Editing a Minibinder Against a VapC Toxin

A proline, held in a short loop between a helix and a strand, is the most distinctive residue of this site on a VapC family toxin from a Methylobacteriaceae bacterium, part of a type II toxin-antitoxin system. Beside it lie helices bearing both acidic and hydrophobic side chains. Every structure and binding outcome described here was computed, and none was measured.

Target sequence: MIGIDTNILLRYLLADDAGQSPKAKRLIDGTCTPESPALINAIVLAETYWYLALRRRVPKSEIIDAFDVLLSHPNLRIDERDAALNALAAFEEGSAGFVDYFIACINTERNSIKTLTYDRKAARHSAFALFEQES

Starting binder, 83 residues: MTDKEVQDLLAAEYLRRNPGAEILRELPLFKLANGISIYLGAARKEGKKRFFFFAVDRRNRVRASADASTRAEGFDKLREALR

A model of the two together, with the target as the first chain:
């Protein structure tokens, strides 16, 4: 099992580099197998989201599609997989960013009662509590 | 057949299996080097959101399919079917 970084994953998802993207595709779709998968850790998932959403301004629906490909892919092992799946569902229905929900879902799996936040959009989800509460 | 034609056939097959369902979202096919192509989507069926997949071979014959209430269940079925 070999790990892959954010750049390889972005070349795969975006298919935006004539040299590197075909290599990333051959790696993930071909060289990796369910028995010898590529590892994507939580940091790589978070960086991937930030790059797609903030740098490339990819529409939300296309980010969800990209993450559906990653989380369904038989040749990929996704660290924090259940948290990522729950975060993707929350992201699809909510107005905060994927990584906000990912943080809270990871914390919940580690028996956190709540994740404190200043973000009112995130705080609509029951795993968060707004830290600067006003009555 | 083009990828779109395959997608349209698989969407029609989902609707044939699930009368009254409405497809909410579908992804372009993604293709593995072993010749399997995967079609993912979401539908509303009896008022509930469902996640479905089809895995097809190079001849576009369905090798596996599933329909699940969560992504986790659906993607697990996909992995098991491709083992």
């Amino acid at each position: 099992m070999i790990g892959i970084d954010t750049n390889i994953l972005l070349r795969y998802l975006l298919a935006d580099d004539a040299g590197q993207s075909p290599k990333a595709k051959r790696l993930i779709d071909g060289t990796c197998t369910p028995e010898s998968p590529a590892l994507i850790n939580a940091i790589v998932l978070a960086e991937t989201y930030w790059y797609l959403a903030l740098r490339r301004r990819v529409p939300k629906s296309e980010i969800i599609d990209a993450f559906d490909v990653l989380l369904s892919h038989p040749n990929l092992r996704i660290d924090e997989r259940d948290a990522a799946l729950n975060a993707l569902a929350a992201f699809e229905e909510g107005s905060a960013g994927f990584v906000d929900y990912f943080i809270a879902c990871i914390n919940t799996e580690r028996n956190s009662i709540k994740t404190l936040t200043y973000d009112r959009k995130a705080a609509r989800h029951s795993a968060f509590a707004l830290f600067e509460q006003e009555s | 057949m083009t990828d779109k034609e395959v997608q349209d056939l698989l969407a029609a097959e989902y609707l044939r299996r699930n009368p009254g369902a409405e497809i909410l979202r579908e992804l372009p096919l993604f293709k593995l080097a072993n010749g399997i192509s995967i079609y993912l989507g979401a539908a509303r069926k009896e008022g509930k959101k469902r996640f479905f997949f089809f895995a097809v071979d190079r001849r576009n014959r369905v090798r596996a399919s599933a329909d699940a209430s969560t992504r986790a269940e659906g993607f697990d079925k996909l992995r098991e079917a491709l083992r």

In the starting model, binder L32, I38 and L82 gathered around that proline, target P74. The binder's second helix lay against target D68, L71, S72, R81 and L85, and its first strand ran past target D65. In each round, a script edited the parent sequence, meaning the best design up to then, and the variant was compared with that parent.

Round 1. L40Q with A72F was predicted to diminish binding sharply. Binder L40, on the third strand, had grazed target D68 and S72, while binder A72, on the second helix, had just reached target R81 and L85. The variant could not be placed reliably on the target. A polar glutamine or a bulky ring may have fitted poorly at these margins, but their effects could not be separated. Both edits were dropped.

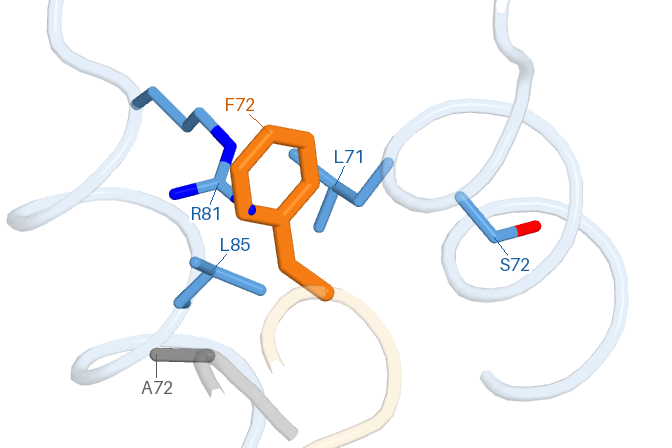
A72F overlaid on the parent's pose near target L71, S72, R81 and L85, with the old side chain in gray, the new one in orange and target residues in blue. In every panel, a dashed line is a polar contact in that particular model; the text counts only contacts that most of the models share.

Round 2. With L27H and A33Q, predicted affinity decreased steeply. Binder L27, on the first strand, had rested against target D65. Binder A33, in a loop, had formed a backbone-to-backbone hydrogen bond with target D29 and nestled against target G30. No dependable binding mode emerged, and the pair was discarded. Backbones that approach so closely may leave little room for glutamine.

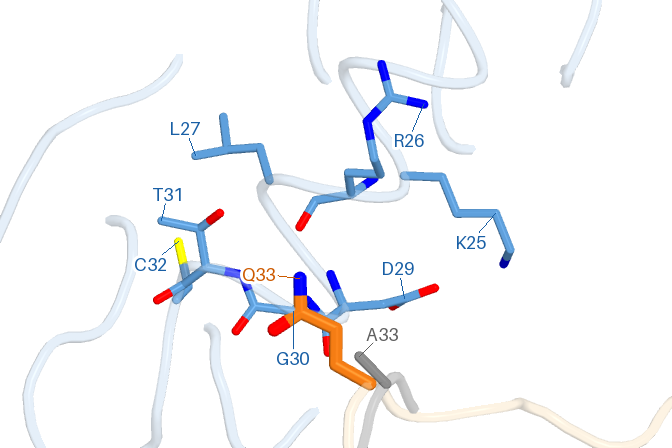
A33Q overlaid on the parent's pose beside target D29, G30 and T31.

Round 3. R79W alone brought a large decrease in predicted affinity. Binder R79, on the second helix, had hydrogen-bonded to the backbone of target L71 and lain against target R81, despite their shared positive charge. Tryptophan removed that repulsion, yet left the complex poorly defined. Arginine's flexible reach to the backbone probably mattered more than the charge penalty, or the rigid ring did not fit. R79 stayed.

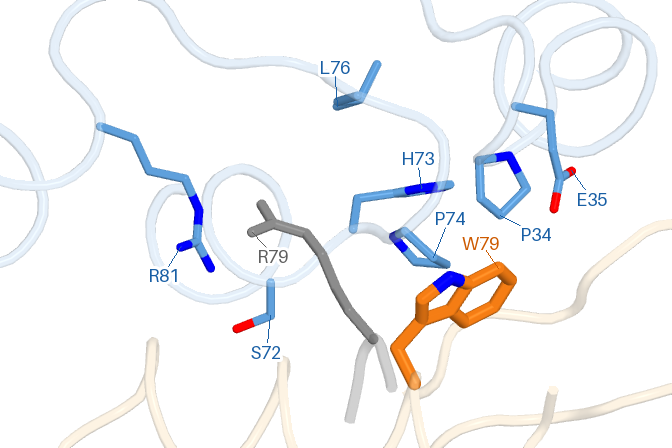
R79W near target S72, H73, P74, L76 and R81.

Round 4. The pair L27N and D76T was predicted to diminish binding greatly. It replaced the binder leucine lying on target D65 and removed the second-helix aspartate that formed a salt bridge with target R81. The model settled on no convincing arrangement. Threonine cannot supply the negative charge, although the change at position 27 could equally have been responsible. Neither was kept.

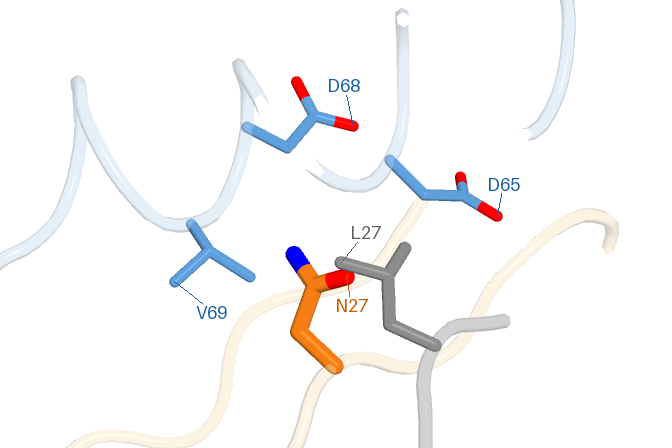
L27N beside target D65, D68 and V69.

Round 5. Predicted affinity decreased markedly with L27R and N60G. Arginine might seem a natural partner for target D65, which binder L27 had touched, but no trustworthy complex formed. Binder N60 had made no lasting target contact, so any harm from glycine may have come through a looser loop. The parent sequence was retained.

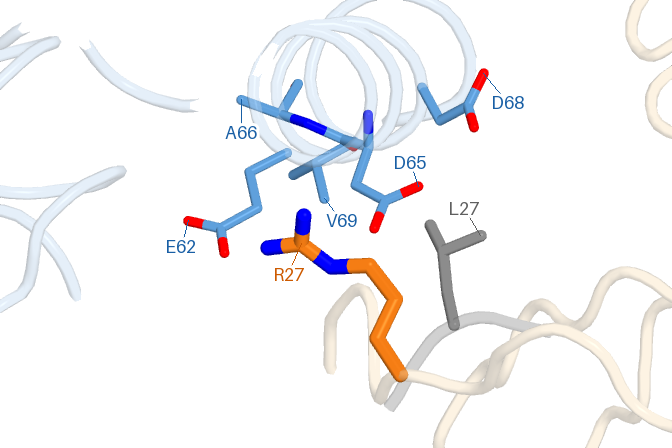
L27R near target E62, D65, D68 and V69.

Round 6. A33N, made by itself, was predicted to diminish binding severely and was rejected. Binder A33 had sat against target G30 with its backbone bonded to target D29, whereas the asparagine variant had no reliable placement. This result isolated position 33 and suggested that the close approach of the loop suited a very small side chain.

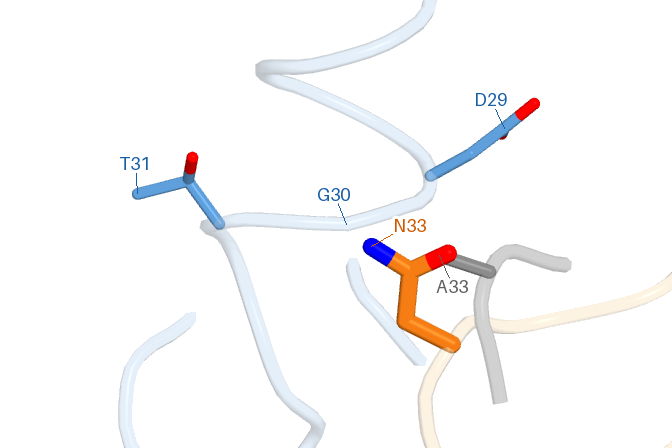
A33N beside target D29, G30 and T31.

Round 7. For F30Y, the decrease in predicted affinity was large. Binder F30, on the second strand, had laid its ring against target V69 and H73. Tyrosine adds only a hydroxyl, yet the position of the binder became uncertain. The old contacts did not explain why this parent responded so badly, and the edit was set aside.

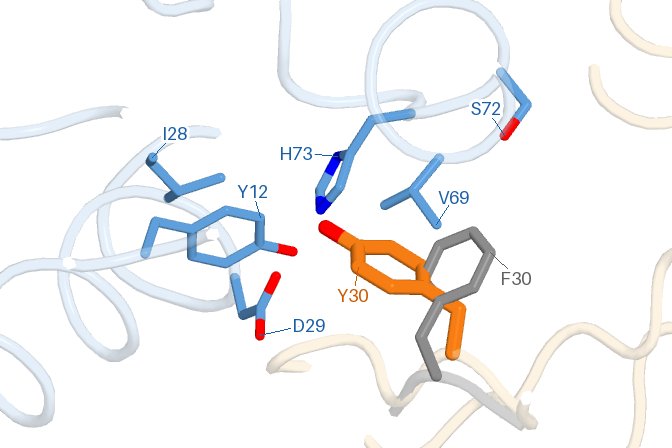
F30Y overlaid on the parent's pose near target V69, S72 and H73.

Round 8. Together, K31P and F75S were predicted to diminish binding substantially. Binder F75, on the second helix, had covered target D68, L71, S72 and L85. Serine instead hydrogen-bonded to target R81 and the backbone of target L71, while binder R79 lost its own bond to that backbone. On the second strand, binder K31 had brushed target D29, and proline brushed both D29 and target K25. The new hydrogen bonds may not have repaid the lost aromatic packing, and proline may also have strained the strand. Both edits were abandoned.

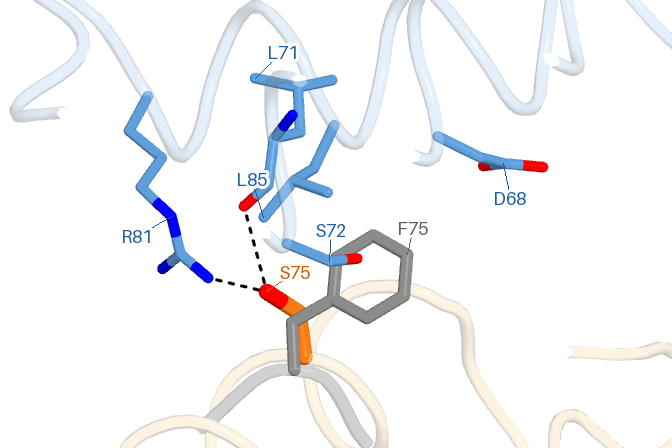
F75S among target D68, L71, S72, R81 and L85.

Round 9. L40I plus F75H decreased predicted affinity by a wide margin, and no well-defined complex remained. Isoleucine introduced branching near the backbone where binder L40 had skimmed target D68 and S72. Histidine kept a ring at binder position 75, but a smaller, more polar one, plausibly less suited to target L71 and L85. Either edit could have caused the loss, and the parent sequence stood.

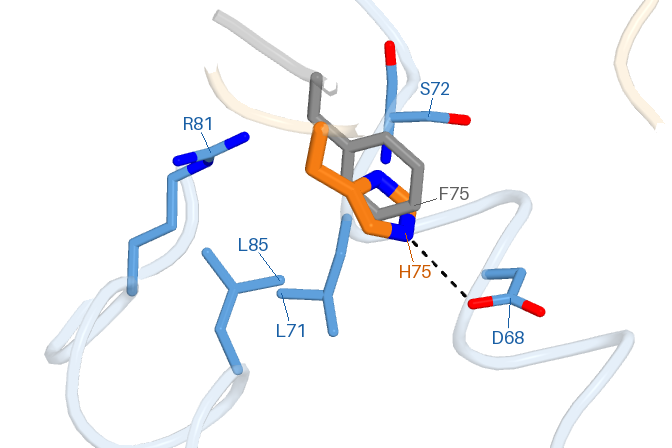
F75H near target D68, L71, S72 and L85.

Round 10. Combining R25N with A33N was predicted to diminish binding heavily. Binder R25, on the first strand, had formed salt bridges with target D65 and D68, which neutral asparagine cannot reproduce. The variant lacked a credible binding mode and was discarded. Because A33N had already done similar damage alone, the round revealed little about R25 itself.

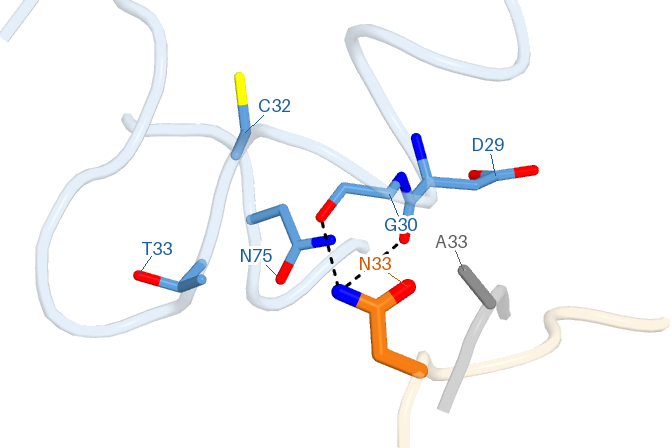
A33N near target D29, G30 and N75.

Round 11. F75Y was predicted to boost binding. Like phenylalanine, the binder's tyrosine packed against target L71, S72 and L85, but its contact with target D68 became a hydrogen bond. The likely advantage was that it kept a full-sized ring on the leucines while offering a hydroxyl to the neighboring carboxylate, a combination that neither serine nor histidine provided. This variant became the parent sequence.

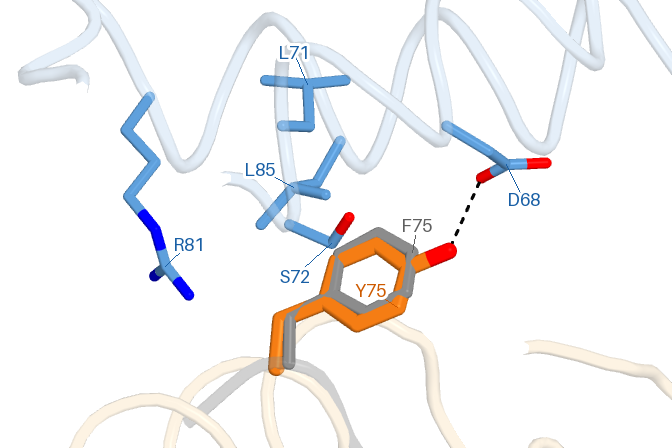
F75Y among target D68, L71, S72 and L85.

Round 12. Predicted affinity decreased drastically with E26F and L32E. Binder E26, on the first strand, had no persistent target contact, whereas binder L32, on the second, had pressed against target P74. The variant could not be positioned with confidence. A charged glutamate is a poor partner for proline's nonpolar ring, making L32E the likelier cause, although it was not tested alone. Neither edit was carried forward.

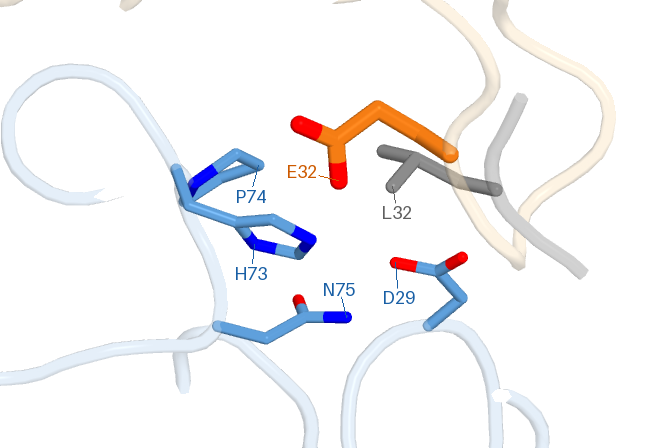
L32E overlaid on the parent's pose near target D29, H73, P74 and N75.

Round 13. L27R paired with A33S was predicted to diminish binding strongly. Binder R27 kept leucine's packing on target D65, hydrogen-bonded to its backbone, and formed salt bridges with target D65 and D68. Binder S33 preserved the backbone bond to target D29 but lost alanine's contact with target G30. These mostly favorable contacts did not account for the result. Even serine may have been unwelcome in the loop, or arginine may have competed with binder R25 for the same aspartates. The pair was rejected.

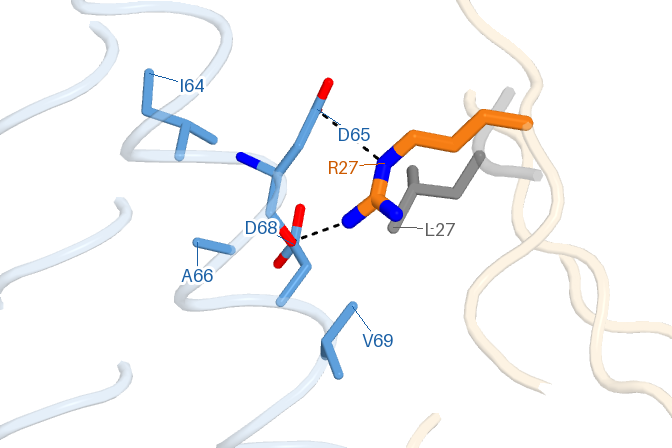
L27R beside target D65, D68 and V69.

Round 14. With D3N and A66G, predicted affinity increased. Neither binder position, on the first helix and fifth strand respectively, touched the target consistently before or after. Elsewhere, binder L78 lost its packing on target S72. The contacts thus offered no explanation, though a subtle change in the binder's fold or charge was possible. Both edits entered the parent sequence.

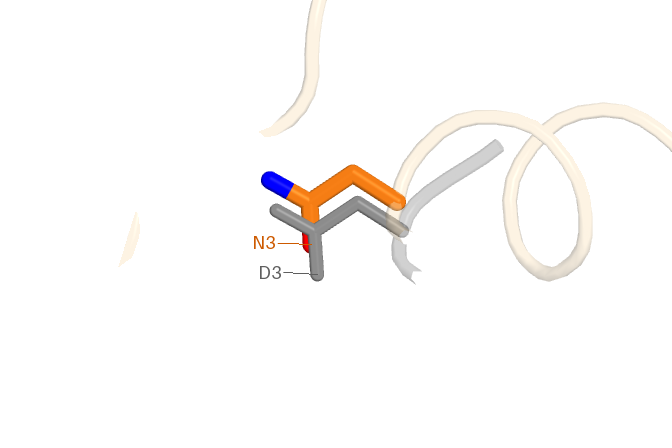
D3N, with no target residue close enough to be drawn.

Round 15. F30Y together with Y39F was predicted to boost binding, and both were adopted. Binder Y30 retained the ring's contacts with target V69 and H73 and added a hydrogen bond to target S72. Binder L27 also gained packing on target D68, while position 39, on the third strand, made no regular target contact in either form. The new bond plausibly helped, but F30Y alone had fared badly in round 7. Any benefit therefore seemed to depend on Y39F or on the edits adopted in between.

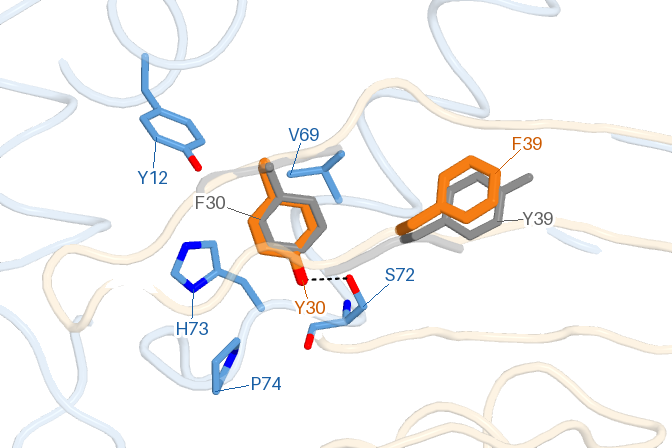
F30Y and Y39F, with target V69, S72, H73 and P74.

Round 16. R71I and L82F, both on the second helix, produced a steep decrease in predicted affinity. Binder R71 had laid its long side chain along target D68, L85 and L88 and formed salt bridges with target D68 and E92. Binder L82 had touched target P74. No reliable complex was obtained, perhaps because isoleucine lacked arginine's reach and charge, or because phenylalanine crowded the proline. The parent sequence was kept.

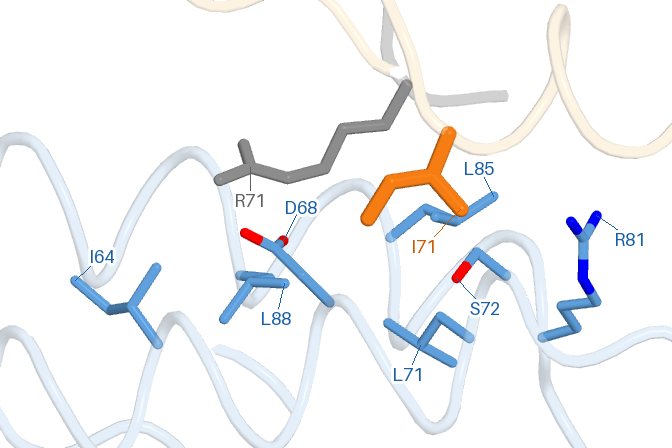
R71I near target D68, L71, L85 and L88.

Round 17. R59D with T70S left predicted affinity essentially unchanged. Both positions lay in binder loops and had no sustained target contact before or after, which may explain why even a charge reversal was tolerated. The edits were not adopted.

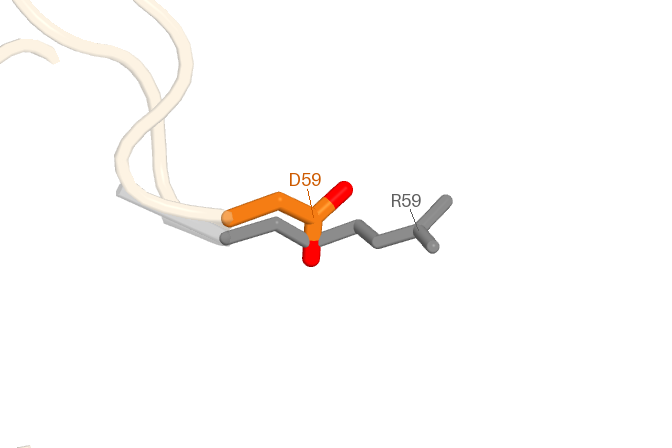
R59D, with no target residue near enough to be shown.

The best design overall came from round 15 and carried D3N, F30Y, Y39F, A66G and F75Y. Its modelled interface was confident, and its predicted affinity was far higher than that of the starting binder.

Final binder: MTNKEVQDLLAAEYLRRNPGAEILRELPLYKLANGISIFLGAARKEGKKRFFFFAVDRRNRVRASGDASTRAEGYDKLREALR

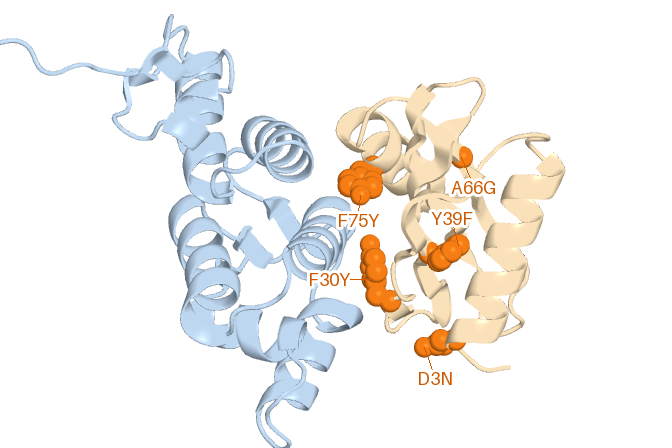
The whole final complex, with the target in pale blue, the binder in pale orange and the side chains that differ from the start as orange spheres.

For this target, the predictions favored aromatic rings that could both pack and hydrogen-bond. The clearest case was binder Y75, lying on target L71, S72 and L85 and bonding to target D68. Binder Y30 played a similar role at target V69, H73 and S72, but was favored only in the later sequence, alongside F39. Around target P74, the best model retained aliphatic side chains at binder L32, I38 and L82. It also kept binder L27 against target D65 and D68, binder L40 against target S72, and the small binder A33 where the backbone met target D29.

Complementary charges surrounded this core. Binder R25 paired with target D65 and D68, binder R71 with target D68 and E92, binder K49 with target E92, and binder D76 with target R81. Binder R79 finished with hydrogen bonds to the backbone of target H73 and L76.

The predictions argued most directly against asparagine at binder position 33 and tryptophan at 79. Less certainly, since these edits came in pairs, they disfavored other enlargements of A33, polar or charged replacements for L27 and L32, smaller side chains at 75, and removal of the salt-bridging residues. Added polar contacts were not enough on their own to raise predicted affinity, and the favored ones came with the existing ring packing intact.